Engineer: The target is a pentapeptide repeat-containing protein from an unclassified Mesorhizobium, possibly just one domain of it: MADEIDLELVRSGAKDLSRTDLRHADLTGRDFSGADFSGAKLDRIRAKDANLSGANLSSASIVGADFFHANLTAAILPSVMVAVKITPT

The starting nanobody, numbered sequentially along its chain, is: QVQLVETGGGLVQAGGSLRLSCAASGRTSDLIIMAWFRQAPGTEREFVALISWDGRPIYADSVKGRFVISRDNDKNMAYLQMNSLKSEDTAIYYCGAVSIYSKPGSGPEGKFAYWGQGTQVTVSS

Computed backbone of the complex, before any changes:
Amino acid sequence: MADEIDLELVRSGAKDLSRTDLRHADLTGRDFSGADFSGAKLDRIRAKDANLSGANLSSASIVGADFFHANLTAAILPSVMVAVKITPT
Amino acid sequence: QVQLVETGGGLVQAGGSLRLSCAASGRTSDLIIMAWFRQAPGTEREFVALISWDGRPIYADSVKGRFVISRDNDKNMAYLQMNSLKSEDTAIYYCGAVSIYSKPGSGPEGKFAYWGQGTQVTVSS
Repeated sequence: MADEIDLELVRSGAKDLSRTDLRHADLTGRDFSGADFSGAKLDRIRAKDANLSGANLSSASIVGADFFHANLTAAILPSVMVAVKITPT
Repeated sequence: QVQLVETGGGLVQAGGSLRLSCAASGRTSDLIIMAWFRQAPGTEREFVALISWDGRPIYADSVKGRFVISRDNDKNMAYLQMNSLKSEDTAIYYCGAVSIYSKPGSGPEGKFAYWGQGTQVTVSS
């Protein structure tokens, strides 16, 4: 489950979200362009239609994450992606 | 480039009240969250309360209903009104802050880039 303080960081527009715990969070449609998610726990997030352009997801855990219609242009993705939904361009 | 200074600590009898203040100076325009943590001897720093720039607060369960966090964005101040104090509230209280560009770490205190030096609160029975 997502950390309550980390969710408030997201709501407040923080750009450095490294090592946050956002598991199961609903991030649908949010603008994370250029954000640093390195080492974050993003398992089973709902990130449909989110803007992750240029975002750094290196070393993040994204098991079961839903990036359907998310913008992943120039994003750095983790090497392990299990049960992840991504819309091809 | 943000400095935080806490004031208002002191000695108070159980059941009493204190109000802590945290003054922020320097590059304060990007501060998105201000918070209070506390640390008793032999323990880790414990989250108490935070307040976002738009006034939305979050409290630790142990202080809900007794403590009220507030902020004055024009003065770059955060306040912690502590009511119904208990001996268990005895600790050094630290003000913390997050800017839009802060780098969070692990754990609740690791999310805050800026810290004050702390102010002692002692609750006597």

Analyst: All structures and shifts in binding here are computed predictions, not measurements.

Engineer: In the binder's CDR2, Ser52 rests against target Glu8, and Ile58 against target Glu4 and Glu8. Does S52E with I58Y bring stronger binding than the starting design's?

Analyst: No, predicted binding weakens, and the start remains the incumbent. No reliable pose emerges, but a new carboxylate beside target Glu8 plausibly causes repulsion.

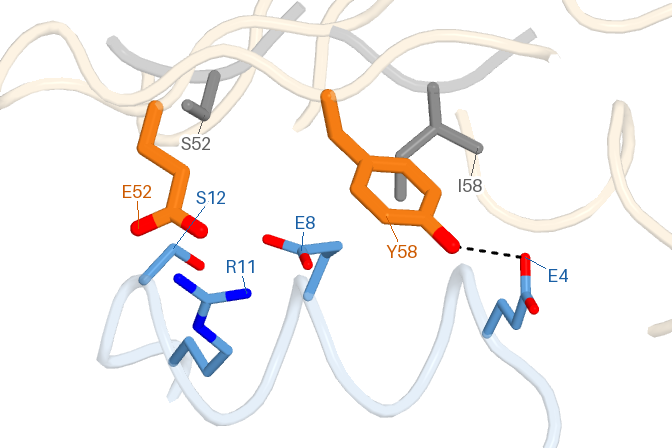
S52E and I58Y near target Glu4, Glu8, Arg11 and Ser12, with old side chains gray, new ones orange and target residues blue. Each close-up shows one of several predicted models, with close polar atoms joined by dashes; the text follows the consensus of the predictions, so the two can differ.

Engineer: Ile33 in CDR1 sits against target Glu8 and Leu9, and binder Ile58 against target Glu4 and Glu8. Summarise the binding consequence of I33P with I58V.

Analyst: Reduced binding is predicted, with no dependable placement. Both changes shrink a hydrophobic side chain, which may loosen the fit against the target's helix.

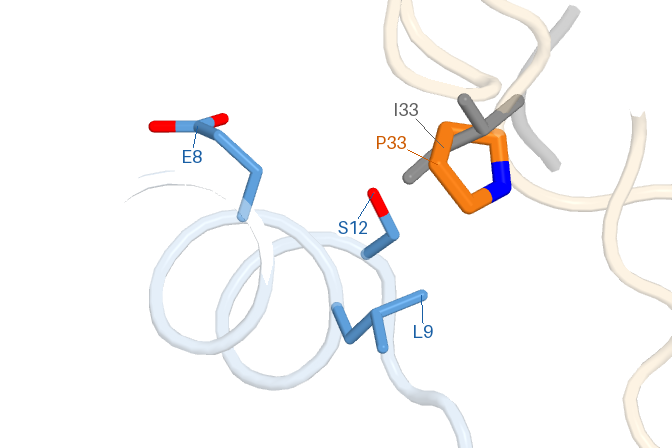
I33P beside target Glu8, Leu9 and Ser12.

Engineer: I33T and S52W replace two binder residues touching target Glu8, the first also touching Leu9. How would you characterise their impact on the bound state?

Analyst: The modelled bound state is destabilised, and its geometry is uncertain. Threonine offers less hydrophobic surface and tryptophan may be too bulky, so either could be responsible.

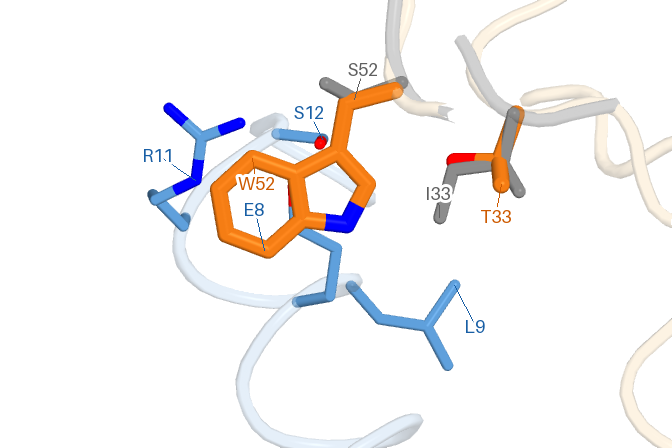
S52W and I33T laid onto the incumbent's pose, with target Glu8, Leu9, Arg11 and Ser12.

Engineer: Leu50 in CDR2 contacts target Ile5, while Ser106 in CDR3 has no steady partner. Would the L50K and S106F variant outcompete the incumbent?

Analyst: No, it is expected to lose. Its contacts are unresolved, but placing lysine's charge against the hydrophobic Ile5 of the target is a likely cost.

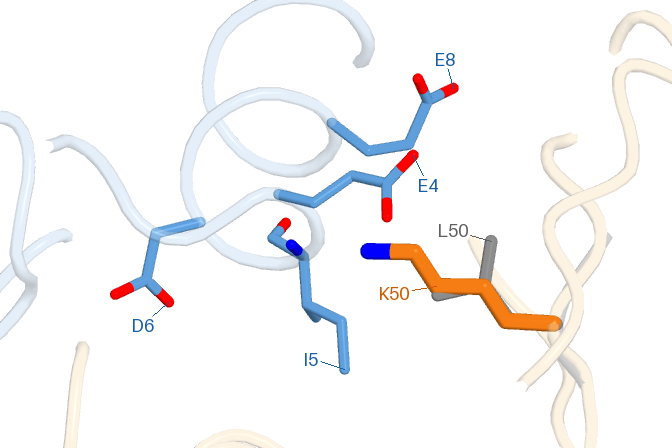
L50K laid onto the incumbent's pose, with target Glu4, Ile5, Asp6 and Glu8.

Engineer: In CDR2, Asp54 lies near the like-charged target Glu8, while Arg56 forms a salt bridge with that glutamate and leans on target Arg11, another positive residue. Predict the consequence of D54H with R56D for engagement.

Analyst: Probably no change in predicted engagement, so the incumbent stays. Binder His54 has no steady contact, and Asp56 puts a negative charge near target Glu8. Removing the two earlier repulsions may offset the new one and the lost bridge.

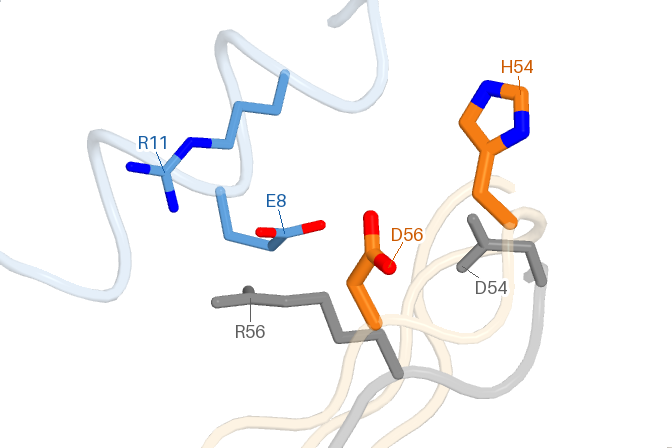
R56D and D54H beside target Glu8 and Arg11.

Engineer: In CDR3, Gly105 grazes target Arg19, and Lys111 lies against target Ile5 while pairing with Asp6. Does G105E with K111N strengthen binding?

Analyst: No, computed binding weakens, and the variant cannot be placed with confidence. Asparagine is short and neutral, so losing the salt bridge to target Asp6 is a plausible cause, though G105E may contribute.

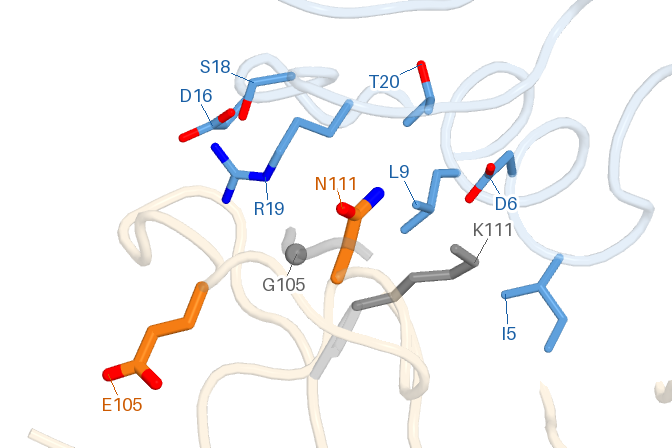
K111N and G105E laid onto the incumbent's pose, with target residues including Ile5, Asp6 and Arg19.

Engineer: Also in CDR3, Val98 contacts target Leu9, and Ser102 just brushes target Asp16. Summarise what V98I with S102E does to binding.

Analyst: Predicted binding is reduced. Without a trustworthy pose, I can only suggest that the glutamate repels target Asp16 or that isoleucine crowds target Leu9.

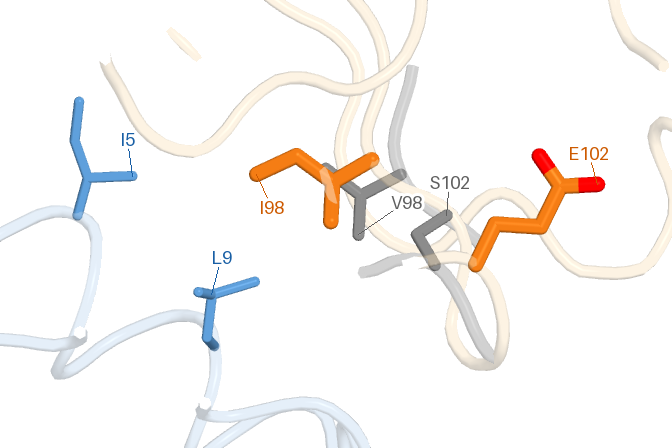
V98I and S102E with target Ile5 and Leu9.

Engineer: Binder Ile58 touches target Glu4 and Glu8, while Ser99 in CDR3 has no lasting contact. How do I58L and S99G affect the bound state?

Analyst: It is predicted to be stabilised, and this variant becomes the incumbent. Binder Leu58 meets target Glu4 and Ile5, binder Phe112 also reaches Ile5, and binder Asp54 no longer sits close to target Glu8. Better burial of Ile5 is a likely reason. Gly99 still has no steady partner but may let CDR3 settle differently, so neither change alone gets the credit.

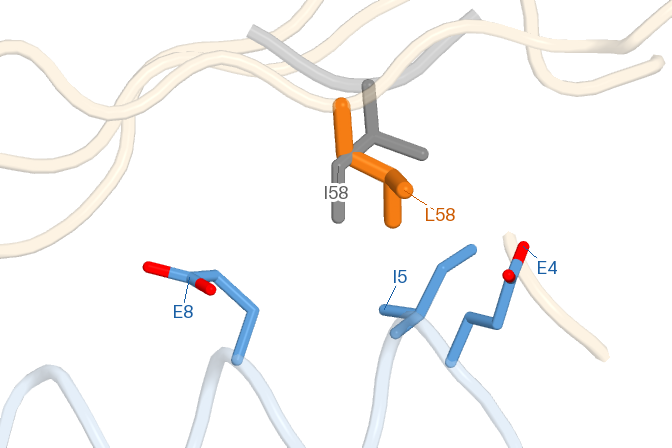
I58L beside target Glu4, Ile5 and Glu8.

Engineer: Ile100 in CDR3 rests on target Lys15, and their backbones share a hydrogen bond. Binder Lys111 now touches target Ile5 and Leu9 and bridges to Asp6. Would I100R with K111R outcompete the incumbent?

Analyst: Plausibly not; they look evenly matched in the predictions, and the incumbent stays. Binder Arg100 keeps the old contacts and adds a hydrogen bond to the backbone of target Gly13, while binder Trp53 gains one to that of target Ser12. Binder Arg111 holds target Asp6 and Leu9, but both it and Phe112 lose Ile5. The gains and losses may cancel.

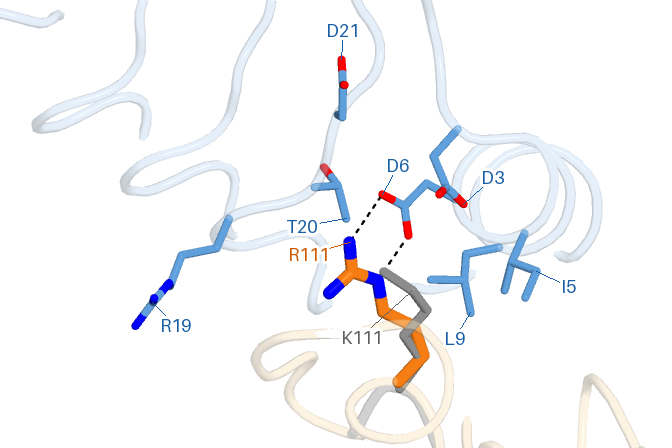
K111R with target residues including Ile5, Asp6 and Leu9.

Engineer: Binder Ser52 now only skims target Glu8 and Ser12, and Tyr101 in CDR3 lies against target Lys15. Predict engagement for S52E with Y101L.

Analyst: Much weaker engagement is expected, with no clear pose. Glutamate near target Glu8 is again suspect, and leucine may cover target Lys15 less well than an aromatic ring.

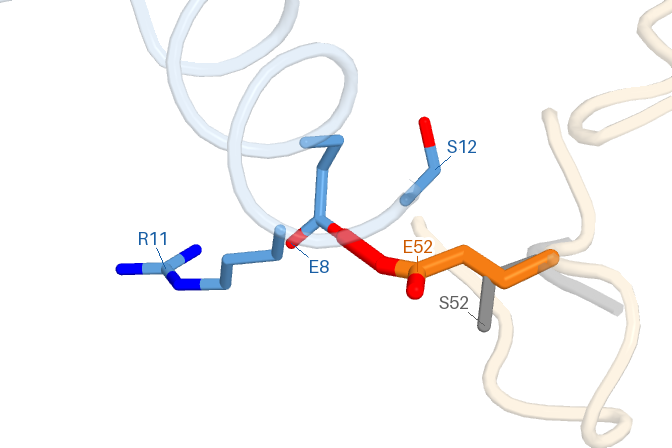
S52E beside target Glu8, Arg11 and Ser12.

Engineer: In CDR1, Ile32 covers target Ser12 and Ala14, and Ile33 covers target Glu8, Leu9 and Ser12. Does I32P with I33P bring stronger binding?

Analyst: No, predicted binding weakens sharply, and the new contacts cannot be assigned. Consecutive prolines restrict the backbone and remove its amide hydrogens, which could distort the loop where it meets the end of the target's helix.

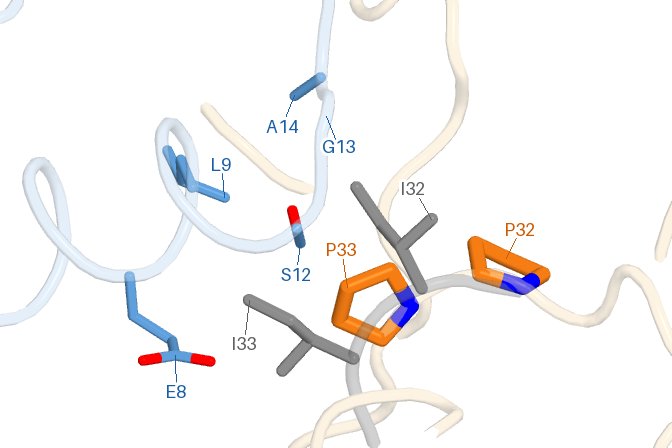
I33P and I32P with target Glu8, Leu9, Ser12, Gly13 and Ala14.

Engineer: Lys103 in CDR3 touches target Asp16, and binder Lys111 engages target Ile5, Asp6 and Leu9. Summarise the consequence of K103H with K111S.

Analyst: Computed binding is greatly reduced, with no settled arrangement. Both changes take positive charge away from target aspartates, and serine probably cannot replace the packing of lysine's long carbon chain.

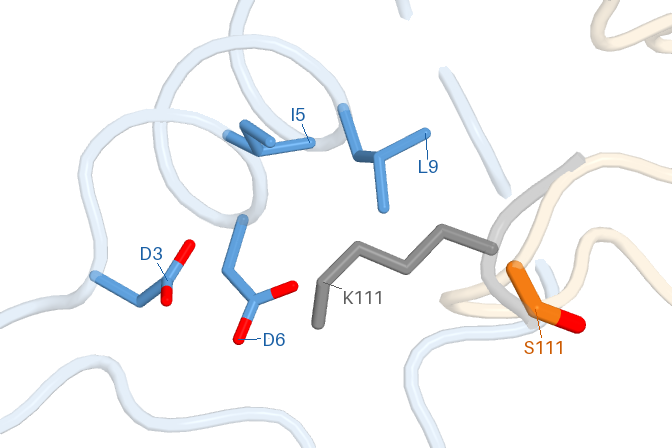
K111S laid onto the incumbent's pose, with target Asp3, Ile5, Asp6 and Leu9.

Engineer: Binder Leu50 contacts target Ile5 and Glu8, while binder Arg56 pairs with Glu8 and leans on target Arg11. How would you characterise the bound state with L50K and R56H?

Analyst: Strongly destabilised in the prediction, with no reliable geometry. Both variants carrying Lys50 fare poorly, which suggests a cost for burying charge, although neither isolates it.

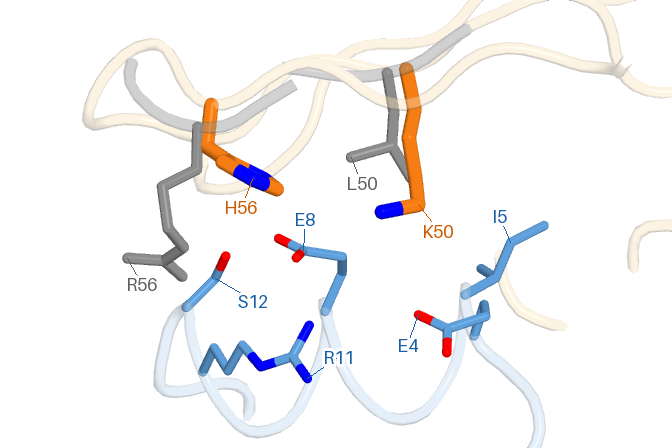
L50K and R56H with target Glu4, Ile5, Glu8, Arg11 and Ser12.

Engineer: Binder Leu50 and Leu58 share target Ile5, and also touch Glu8 and Glu4 respectively. Would L50A with L58R outcompete the incumbent?

Analyst: No, it is expected to lose heavily. Its placement is uncertain, but trading two leucines for a methyl group and a charged side chain probably strips hydrophobic cover from target Ile5.

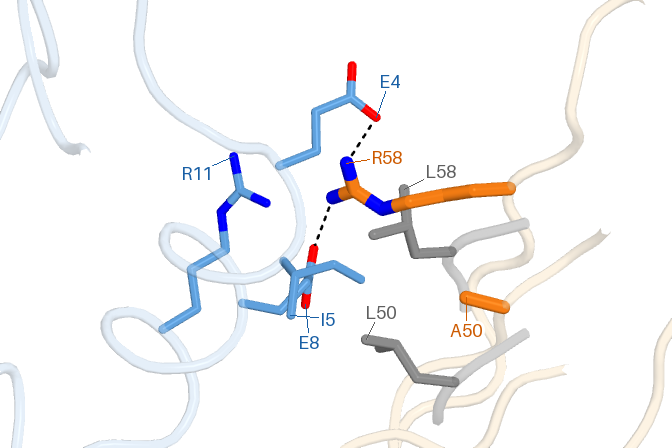
L58R and L50A with target Glu4, Ile5, Glu8 and Arg11.

Engineer: Binder Ile100 has its packing and backbone bond with target Lys15, and Pro104 in CDR3 rests on target Asp16. Predict engagement for I100Y with P104W.

Analyst: Probably weaker, as modelled. Binder Tyr100 keeps the backbone bond but lies against target Gly13 instead of Lys15. Binder Trp104 touches target Leu9, Asp16 and Ser18 and hydrogen-bonds to the Ser18 backbone. These added contacts do not explain the decline.

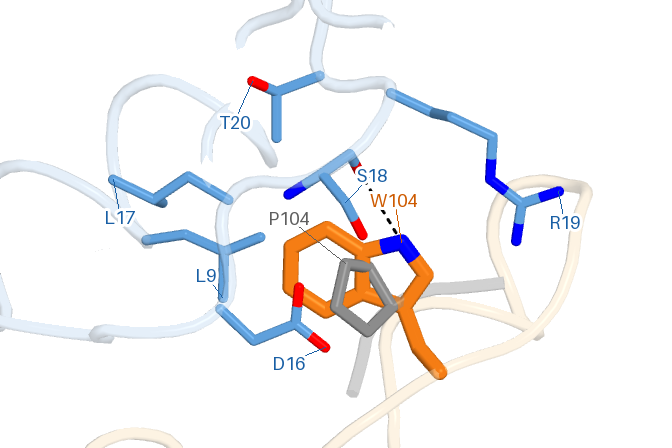
P104W with target residues including Leu9, Asp16 and Ser18.

Engineer: Take the same binder residues, Ile100 on target Lys15 and Pro104 on target Asp16. Does I100R with P104I bring stronger binding?

Analyst: Yes, much stronger binding is predicted, and this becomes the incumbent. Binder Arg100 keeps both Lys15 interactions and hydrogen-bonds to the backbone of target Gly13. Binder Ile104 rests on Asp16 and bonds to it through its own backbone, though binder Val98 loses target Leu9. Replacing proline frees an amide hydrogen, which plausibly allows that bond. I100R brings no net gain alongside K111R, hinting that P104I matters, but neither is tested alone.

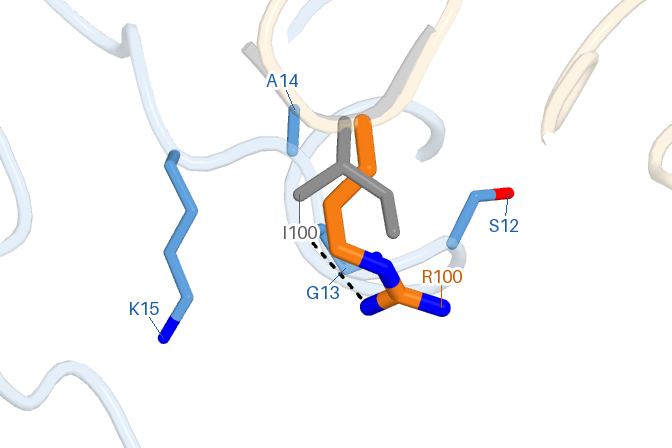
I100R beside target Ser12, Gly13, Ala14 and Lys15.

Engineer: Binder Arg56 bridges to target Glu8 and touches Arg11, while Phe112 in CDR3 contacts target Ile5. Summarise the consequence of R56W with F112I.

Analyst: Greatly reduced binding is predicted. Binder Trp56 only grazes Glu8 and Ile112 has no steady contact, although binder Lys111 gains packing against target Asp6. Losing the bridge and some cover on Ile5 together may explain the drop.

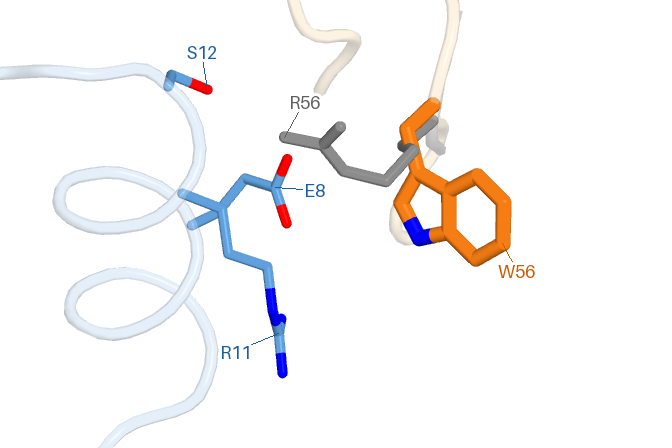
R56W beside target Glu8, Arg11 and Ser12.

Engineer: Binder Ser52 lightly touches target Glu8 and Ser12, near binder Arg56 on target Glu8 and Arg11. How do S52V and R56L affect the bound state?

Analyst: Its computed stability is about the same, so the incumbent stays. Binder Val52 nestles against target Glu8, Arg11 and Ser12, while binder Leu56 keeps contact with Arg11 and binder Asp54 gains a salt bridge to it. These plausibly compensate for the lost bridge to Glu8.

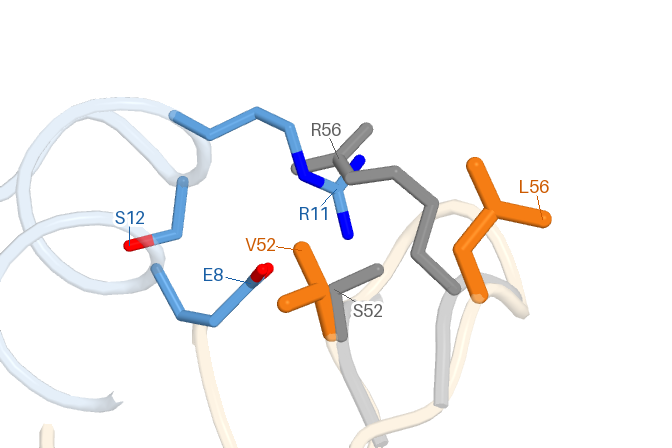
S52V and R56L beside target Glu8, Arg11 and Ser12.

Engineer: Binder Leu50 sits on target Ile5 and Glu8, and binder Ile104 has its packing and backbone bond with target Asp16. Predict engagement for L50F with I104A.

Analyst: Far weaker engagement is expected. Binder Phe50 keeps both partners, but Leu58 loses target Ile5, perhaps displaced by the ring. Binder Ala104 keeps the hydrogen bond without the packing, and Val98 regains target Leu9. A poorer fit at either changed site could be responsible.

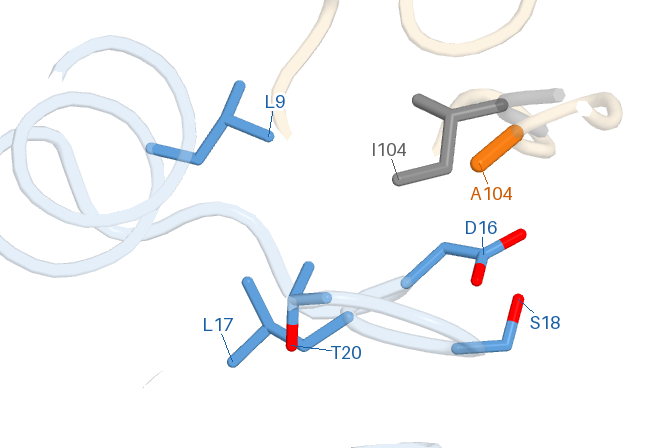
I104A with target Leu9, Asp16, Leu17, Ser18 and Thr20.

Engineer: Which design is best overall?

Analyst: The one carrying I58L, S99G, I100R and P104I. It is predicted to bind far better than the start, with a confidently modelled interface: QVQLVETGGGLVQAGGSLRLSCAASGRTSDLIIMAWFRQAPGTEREFVALISWDGRPLYADSVKGRFVISRDNDKNMAYLQMNSLKSEDTAIYYCGAVGRYSKIGSGPEGKFAYWGQGTQVTVSS

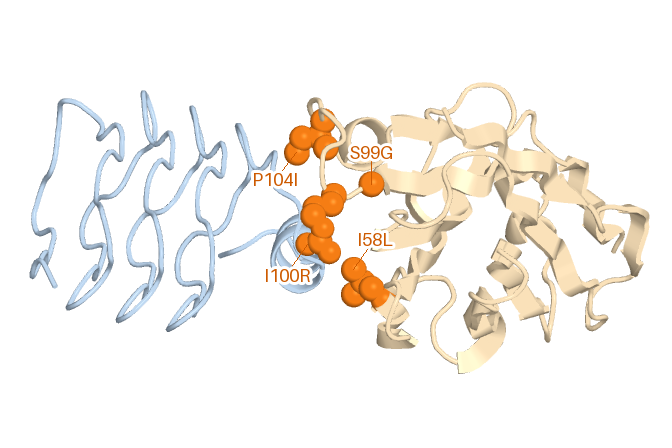
The whole final complex, with the target pale blue, the binder pale orange and side chains that differ from the start as orange spheres.

Engineer: What does this target want from a binder?

Analyst: The changes come in pairs, so preferences at single positions are inferences. The predictions favor snug hydrophobic cover on the target's helix: binder Phe47, Leu50, Leu58 and Phe112 around target Ile5, with binder Ile32, Ile33 and Trp53 toward target Ser12. They also favor a long, positive side chain at binder position 111 for target Asp6. Binder Arg56 pairs with target Glu8, but seems replaceable when its neighbours compensate.

Along the target's following loop, they favor binder Arg100 bonding to the backbone of target Gly13 and Lys15, binder Tyr101 against that lysine, and a residue like isoleucine at 104 that offers target Asp16 both packing and a backbone hydrogen bond.

They argue against glutamate or tryptophan at binder position 52, prolines at 32 and 33, short neutral residues at 111, and charged, tiny or aromatic replacements for Leu50.